The starting design is a nanobody, modelled against a sigma factor regulator C-terminal domain-containing protein from Robinsoniella.

Target: MYKTYISFNDYQSFSDFKSFEKENDINLSWVACRTGETDSYLDYITGFQTQPEGIIQHNPYPDRYPYLKLDSTDLSLNELDALTNDENTMKNHMVSMLRYLSNQNTFCKMIGIETGILKSTSSYIEESGLSIYGFVSWLNKKDIEKLQHSDIIRSVYYES

Starting nanobody: QVQLQESGGGLVQPGGSLRLSCAASGDVYWPLFMGWYRQSPGKQRELVATIFGEIFTYHVYSVKGRFTISRENAKNAWYLQMNSLKPEDTGVYYCHAFFVGSGGSWGQGTQVTVSS

The two are predicted to dock like this:
């Protein structure tokens, strides 16, 4: 199994992406989303994790960030399903995460992220919805080769 | 409170390799970001590499292709594999974890010395 990064030729609507996922029996780790009208230099905050395992922290600001989902153990099965299968739930989670980060000025300076970009990205996604340009999945070599021949796939990159 | 402990530093010849480890203990929550920073004598502490969530990694240009950050969820640990070490990589290496709410936590640092 290889950690595989896939990009599409064109942005996919959420519904088209979910159809692609089902048709190809893909077990997602990450979904990459459009962050603006032109691609941003926001290199490593371009999407969200579809299985929020390993983040075990209660939301400390539920009034300010009601859609920020930090701890998968606090989520019901219905909430977990909505987080990965309901466009508005995914969108609101991503927007809340970006807004939270945009208020962490000292930390953002440490990692070289301008908070203004986080704010404009969150507003873009909130207004425009989710447009998906890629995903990450653990795939075997046979499935990688299948995706390399897909008409809608631009690139396939895998590690090791 | 979360406590971070680095290990794996030492003296190495140019071209050599080291693997740094950061172990988290205490009231452990998984951080939103985890990373490695370094400080050379007389300089400011600088980012070396960071992980966002489970998957996205960033490495500064000077170490890209030579260093690899990784995480191991089962051990509450993350690593920095350092290959092709150069004298300019000499410094104290700190792990850092950023948590929603409580903010950042630093380890105590581990010395890496690359002697020519």

Residues are numbered sequentially along each chain, without an antibody numbering scheme. Every structure and outcome here comes from prediction, not from measured affinity.

All three binding loops meet the target. CDR1 and CDR3, helped by framework residues, cover a largely hydrophobic helical face that includes the target's Tyr100, Leu101, Phe107, Met110 and Ile111. CDR2 lies against the target's Trp30, Tyr44 and Val136 and hydrogen-bonds to its Lys3 and Gln49. Each round mutates the best design so far, called the parent, and mutations always refer to the binder.

## Round 1: Trp30

The binder's Trp30, in CDR1, only grazes the target's Ile55, Ile56 and Gln57. How does Trp30Phe alter the way the binder is predicted to recognise the target?

Recognition worsens sharply, with no reliable pose for the variant. Such light contacts don't explain so large a loss, and Trp30 stays.

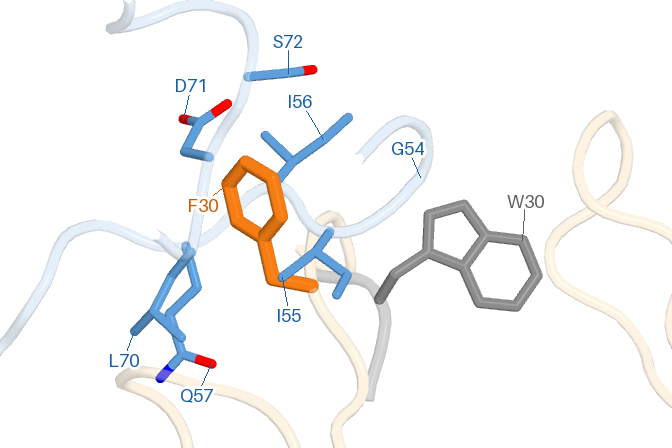
Trp30Phe overlaid on the parent's pose near the target's Ile55, Ile56 and Gln57, with the old side chain gray, the new one orange and target residues blue. Here and below, any dashes link polar atoms that lie close in one sampled model; some don't hold up in repeat predictions, and the text doesn't count them.

## Round 2: Leu32, Glu54 and Val100

Leu32 in CDR1 rests on the target's Leu101, and Glu54 in CDR2 hydrogen-bonds to its Gln49. Val100 in CDR3 sits against the target's Pro60, Leu70 and Tyr100, with a backbone hydrogen bond to Gln57. Would Leu32Pro/Glu54Arg/Val100Lys help or hurt the modelled interaction?

It hurts badly, leaving no dependable pose, and is dropped. Proline constrains the backbone, arginine reverses a charge and lysine brings charge into greasy surroundings, so any of them could be responsible.

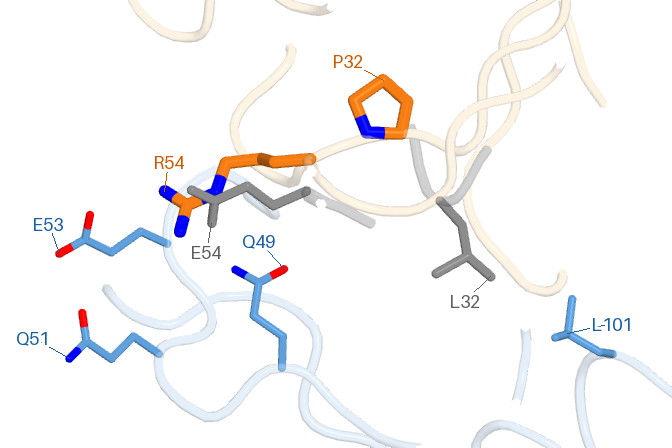
Glu54Arg and Leu32Pro overlaid on the parent's pose, with the target's Gln49, Glu53 and Leu101.

## Round 3: Trp30, Phe33 and Val100

Alongside the lightly engaged Trp30 and the well-packed Val100, this round changes Phe33 in CDR1, which touches the target's Tyr44, Ile45, Leu101, Phe107 and Ile111. Would Trp30Thr/Phe33Tyr/Val100Leu be a step backward?

Yes, predicted binding worsens, and the parent stands. Thr30 skims the target, Tyr33 keeps only the target's Phe107 and Ile111, and Leu100 loses Pro60 and the bond to Gln57. Packing thins elsewhere too, suggesting that the larger side chains at 33 and 100 may seat the binder less snugly.

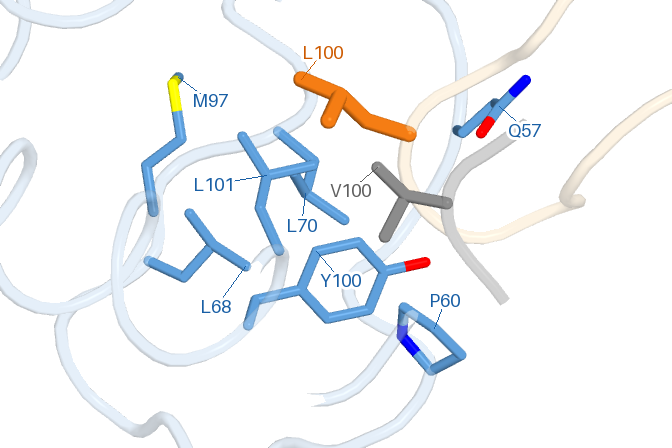
Val100Leu among the target's Gln57, Pro60, Leu70 and Tyr100.

## Round 4: Phe52

Phe52 in CDR2 lies against the target's Trp30, Tyr44, Ile45 and Met97. If we swap in Phe52Gln, does the modelled binder hold on any differently?

Yes, it holds on better, and this variant becomes the parent. Gln52 gives up the ring's packing and hydrogen-bonds to the backbone of the target's Tyr44. The binder's Trp30 also settles onto the target's Ile55, while Phe33 loses Ile111. A likely reason for the gain is that an amide can satisfy a backbone polar group that a phenyl ring can only cover.

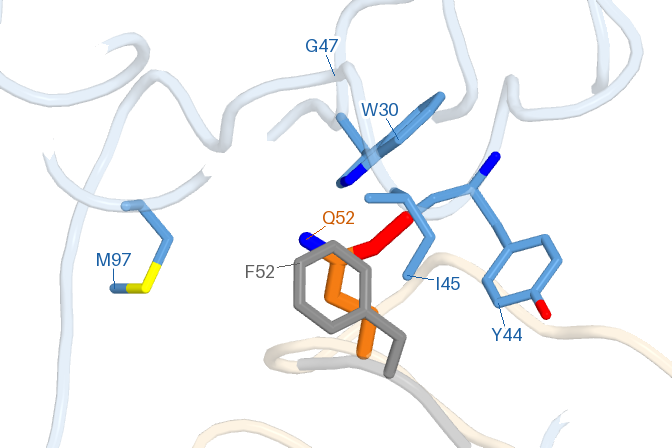
Phe52Gln beside the target's Trp30, Tyr44, Ile45 and Met97.

## Round 5: Ile55

The binder's Ile55, in CDR2, makes a backbone hydrogen bond to the target's Lys3 and nestles against its Trp30, Val136, Ser137 and Trp138. Is predicted binding gained or reduced with Ile55Val?

It is greatly reduced, so isoleucine stays. Val55 keeps the Lys3 bond but packs only against Val136. The pose shifts, breaking hydrogen bonds from the binder's Glu54, Thr57 and Val100. Isoleucine's extra carbon probably helps seat CDR2 on the target's strands.

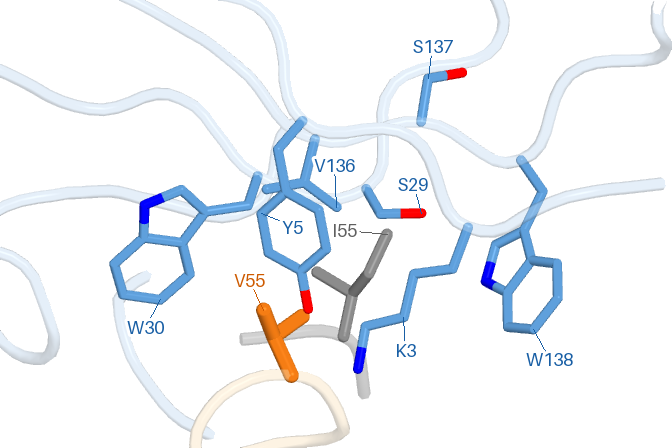
Ile55Val with the target's Lys3, Trp30, Val136, Ser137 and Trp138.

## Round 6: Phe33

In this parent, Phe33 touches the target's Tyr44, Ile45, Leu101 and Phe107. How does Phe33Met alter predicted recognition?

Recognition is much worse, no convincing pose emerges, and the mutation is discarded. Methionine is hydrophobic but flexible, so the site seems to want the flat, rigid shape of a phenyl ring.

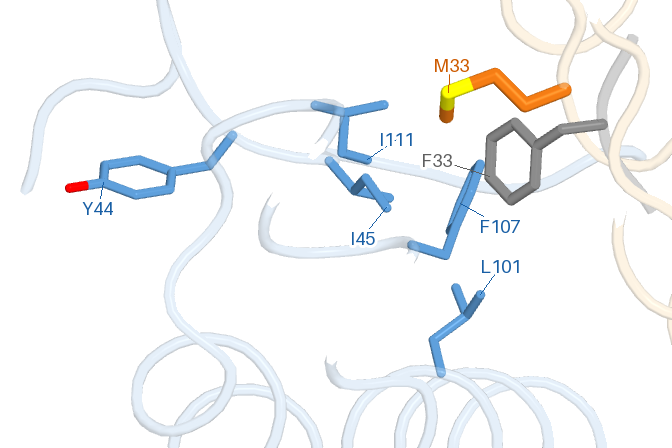
Phe33Met with the target's Tyr44, Ile45, Leu101, Phe107 and Ile111.

## Round 7: Glu54, Gly101 and Ser102

Glu54 bonds through its backbone to the target's Gln49 and sits against the like-charged Glu53. In CDR3, Gly101 makes a backbone hydrogen bond to the target's Tyr100, and Ser102 brushes Gln57. Would Glu54Leu/Gly101Arg/Ser102Lys help or hurt the computed interaction?

It hurts severely, with no trustworthy pose, and none is kept. Any relief of charge repulsion at 54 may be outweighed by long, positive side chains crowding CDR3, though the effects can't be separated.

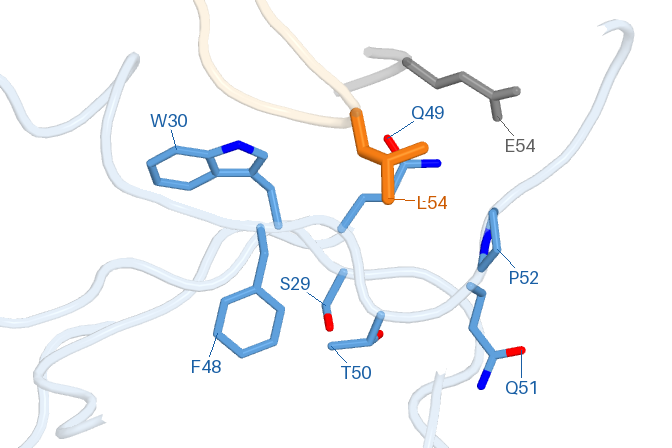
Glu54Leu overlaid on the parent's pose near the target's Ser29, Trp30 and Gln49.

## Round 8: Glu54, Ile55 and Phe98

Glu54 and Ile55 tie CDR2 to the target's Gln49 and Lys3, while Phe98 in CDR3 leans on its Tyr100, Gln104 and Phe107. Would Glu54Ile/Ile55Phe/Phe98Tyr be a step backward?

Yes, a long one: predicted binding falls, no pose is credible, and the parent remains. Having lost out with the smaller valine, position 55 may be equally unsuited to a bulky ring, but the other mutations could also be to blame.

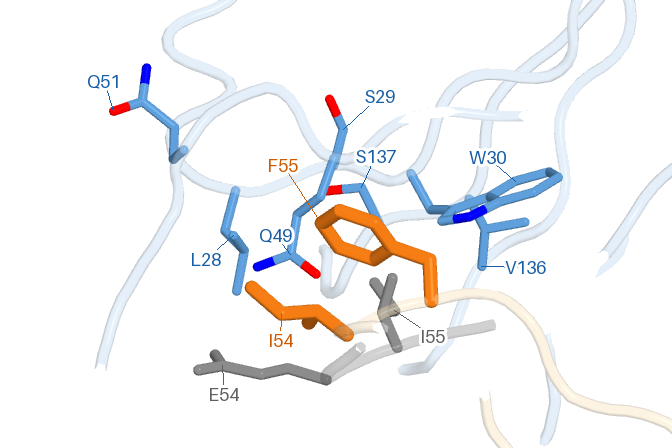
Ile55Phe and Glu54Ile overlaid on the parent's pose, with the target's Trp30, Gln49 and Val136.

## Round 9: Tyr29, Thr57 and Phe99

Tyr29 in CDR1 rests on the target's Ile56, Thr57 in CDR2 hydrogen-bonds to its Lys3, and Phe99 in CDR3 skims its Gln57 and Tyr100. With Tyr29Met/Thr57Arg/Phe99Ile swapped in, is the predicted hold any different?

Yes, the binder loses much of its hold and has no settled pose, so the set is dropped. One plausible cause is that arginine replaces a hydrogen-bond partner of the target's Lys3 with a repelling charge.

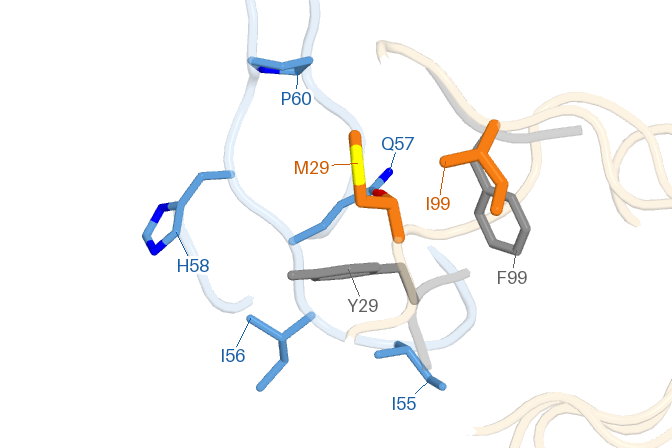
Tyr29Met and Phe99Ile near the target's Ile56, Gln57 and Pro60.

## Round 10: Phe56

Phe56 in CDR2 contacts the target's Trp30, Asp43, Tyr44 and Val136. Is modelled binding gained or reduced with Phe56Arg?

It is heavily reduced, with no reliable pose, and arginine is rejected. The target's Asp43 offers an opposite charge, but the site is mostly nonpolar and probably prefers a hydrophobic side chain.

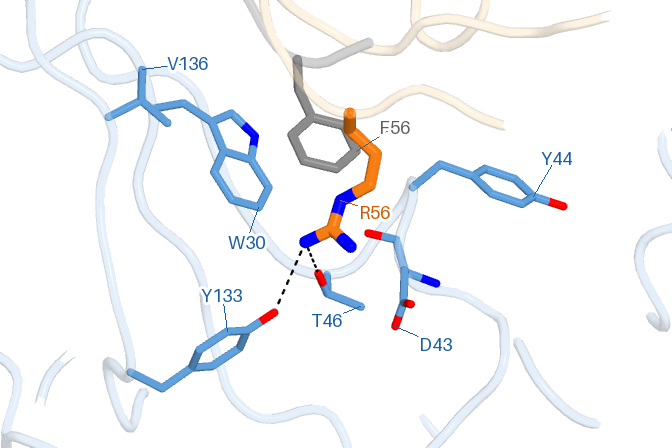
Phe56Arg with the target's Trp30, Asp43, Tyr44 and Val136.

## Round 11: Thr50, Tyr58 and Phe99

In CDR2, Thr50 lightly touches the target's Tyr44 and Ile111, and Tyr58 packs against that same Tyr44. Phe99 makes only glancing contact. How does Thr50Lys/Tyr58Arg/Phe99Tyr alter recognition in the model?

Recognition deteriorates steeply, no dependable pose appears, and the parent is retained. New positive charges beside an aromatic and aliphatic surface may be costly, although no mutation is tested alone.

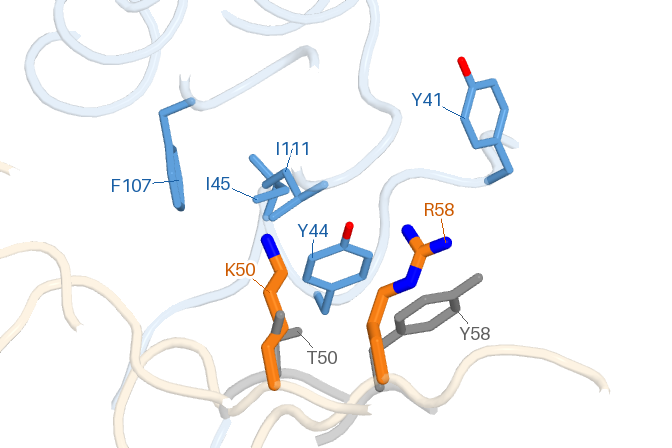
Tyr58Arg and Thr50Lys overlaid on the parent's pose, with the target's Tyr44, Ile45 and Ile111.

## Round 12: Leu32

Leu32 now lies against the target's helical Met97 and Leu101. Would Leu32Val help or hurt the predicted interaction?

It hurts a great deal, yielding no convincing pose, so leucine stays. Valine is shorter and branches next to the backbone, so it may fall short of the helix or distort CDR1.

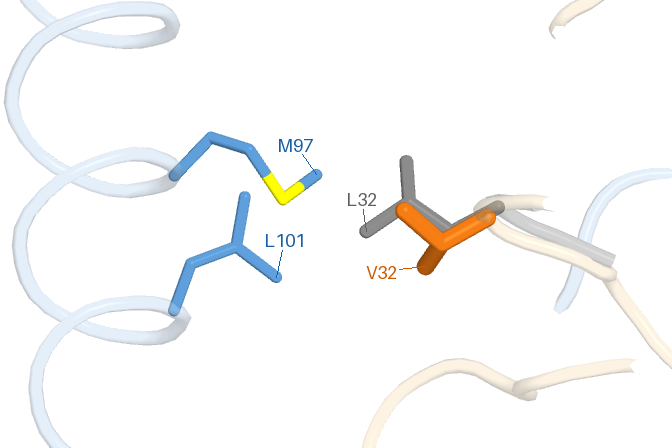
Leu32Val overlaid on the parent's pose beside the target's Met97 and Leu101.

## Round 13: Val28, Trp30 and Phe56

In CDR1, Val28 grazes the target's Ile55, and the binder's Trp30 covers the target's Gly54, Ile55 and Ile56. Phe56 occupies the site around the target's Trp30 and Val136. Would Val28Ile/Trp30Asn/Phe56Leu be a step backward?

No, it is a predicted step forward, and all three enter the new parent. Ile28 brushes the target's Ile56, Asn30 touches Gly54, and Leu56 packs against the target's Trp30. The binder's Phe33 regains the target's Ile111, and Gln52 now meets the target's Trp30. Smaller residues at 30 and 56 may let their neighbours settle, but no single mutation can take the credit.

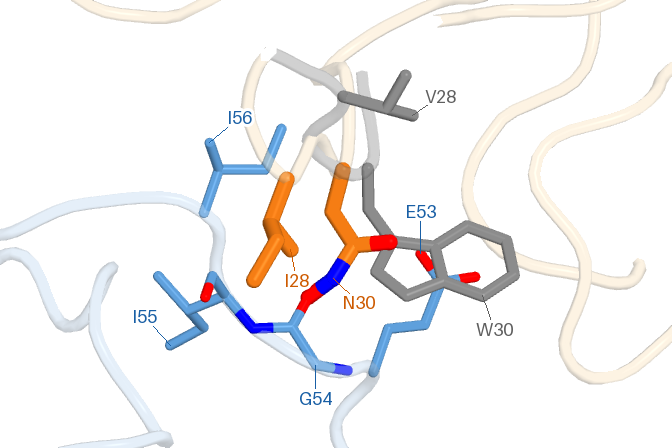
Trp30Asn and Val28Ile along the target's Glu53, Gly54, Ile55 and Ile56.

## Round 14: Tyr29

Tyr29 still rests on the target's Ile56. If we swap in Tyr29Arg, does the modelled binder hold on any differently?

Not really; it is about the same, and the parent keeps tyrosine. Arg29 lies against the target's Gln57 instead. This position probably has enough room and solvent around it to accommodate a charge.

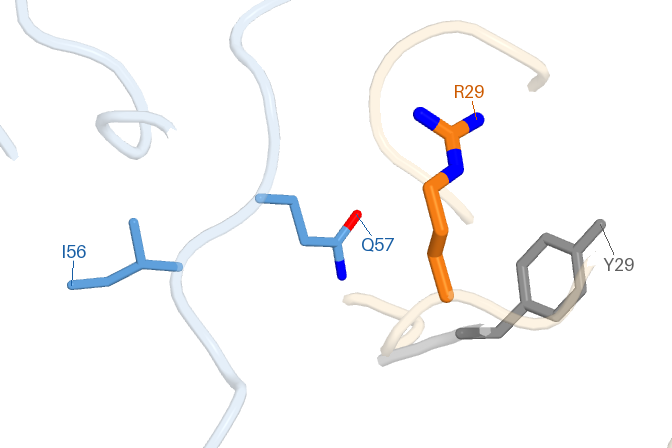
Tyr29Arg beside the target's Ile56 and Gln57.

## Round 15: Ile28, Glu54 and Val100

Ile28 just reaches the target's Ile56, while Glu54 touches its Leu28 and Glu53 and bonds to Gln49. Val100 is surrounded by the target's Pro60, Tyr61, Leu70, Met97 and Tyr100. Is predicted binding gained or reduced with Ile28Val/Glu54Gly/Val100Phe?

It is drastically reduced, with no credible pose, and the variant is set aside. Valine served at 28 in earlier parents, so the likelier causes are glycine loosening CDR2 or phenylalanine overfilling the pocket around position 100.

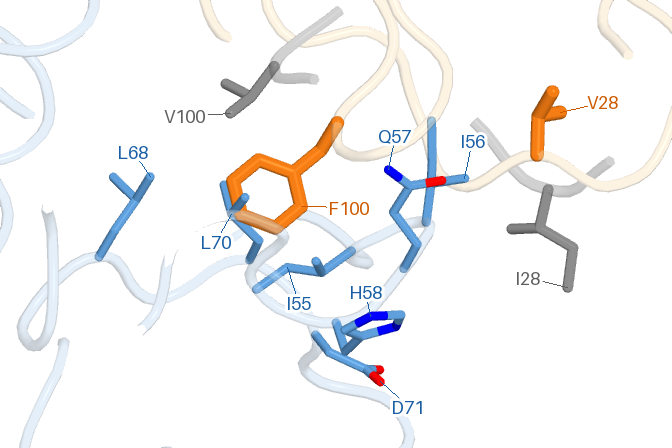
Val100Phe and Ile28Val overlaid on the parent's pose, with the target's Ile56, Gln57 and Leu70.

## Round 16: Ile28, Leu32 and Phe98

Ile28 is peripheral, whereas Leu32 meets the target's Met97 and Leu101, and Phe98 its Gln104 and Phe107. How does Ile28Gly/Leu32Gly/Phe98Ile alter computed recognition?

Recognition is far poorer, no pose is trustworthy, and the parent stands. The glycines strip side chains from CDR1 and isoleucine removes a ring from CDR3, probably weakening the cover over the helical face.

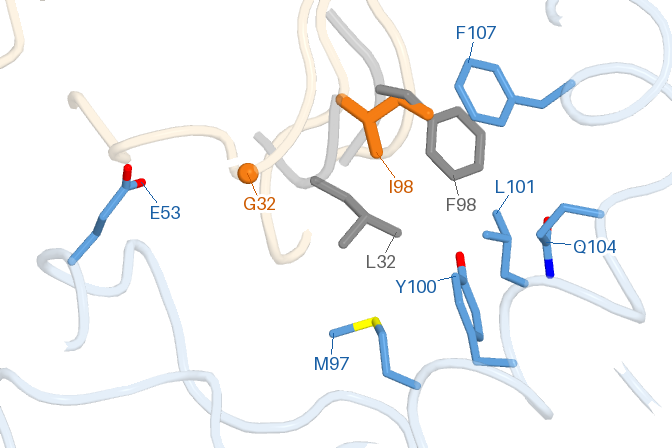
Phe98Ile and Leu32Gly overlaid on the parent's pose, with the target's Met97, Leu101, Gln104 and Phe107.

## What this target wants

The best design is the round 13 variant, carrying Val28Ile/Trp30Asn/Phe52Gln/Phe56Leu. Its interface is modelled with confidence, and it is predicted to bind far better than the start.

Final nanobody: QVQLQESGGGLVQPGGSLRLSCAASGDIYNPLFMGWYRQSPGKQRELVATIQGEILTYHVYSVKGRFTISRENAKNAWYLQMNSLKPEDTGVYYCHAFFVGSGGSWGQGTQVTVSS

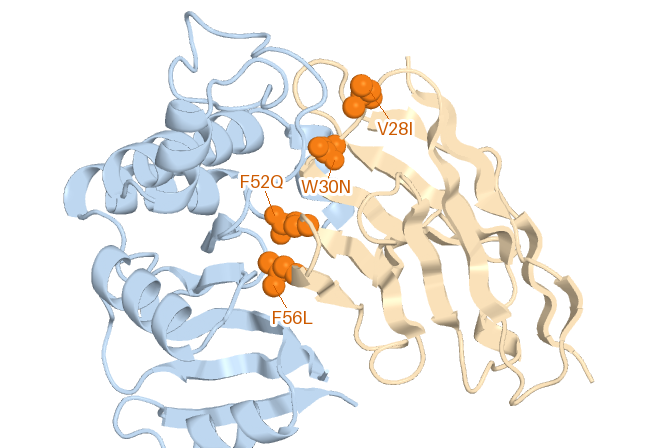
The whole final complex, with the target pale blue, the binder pale orange and side chains that differ from the start as orange spheres.

The predictions favor closely fitted hydrophobic side chains at the core: the binder's Leu32 and Phe33 on the helical face, and Ile55 on the strands. Even conservative single mutations at these positions are very costly. Phe98 and a compact Val100 also appear to suit the target, though their replacements were tried only in combination. The binder's Tyr37, Leu47, His96 and Trp106, never varied, complete the cover over the target's Phe107, Met110 and Ile111.

Around that core, the models prefer glutamine to phenylalanine at binder position 52, although its hydrogen bond to the target's Tyr44 is absent from the final pose. They accept a nonpolar leucine at 56 together with a small, polar asparagine at 30, and either tyrosine or arginine at 29. The final pose is pinned by hydrogen bonds from the binder's Ile55 and Thr57 to the target's Lys3, from Glu54 to Gln49 and from Gly101 to Tyr100, plus a salt bridge from framework Arg71 to the target's Glu53.

The predictions argue against shortening binder residues 32 or 55, removing the ring at 33, and placing positive charge against nonpolar patches, most clearly at 56. They also suggest caution over enlarging Val100 or replacing Glu54: despite the like charge nearby, every combination that removed this glutamate fared far worse.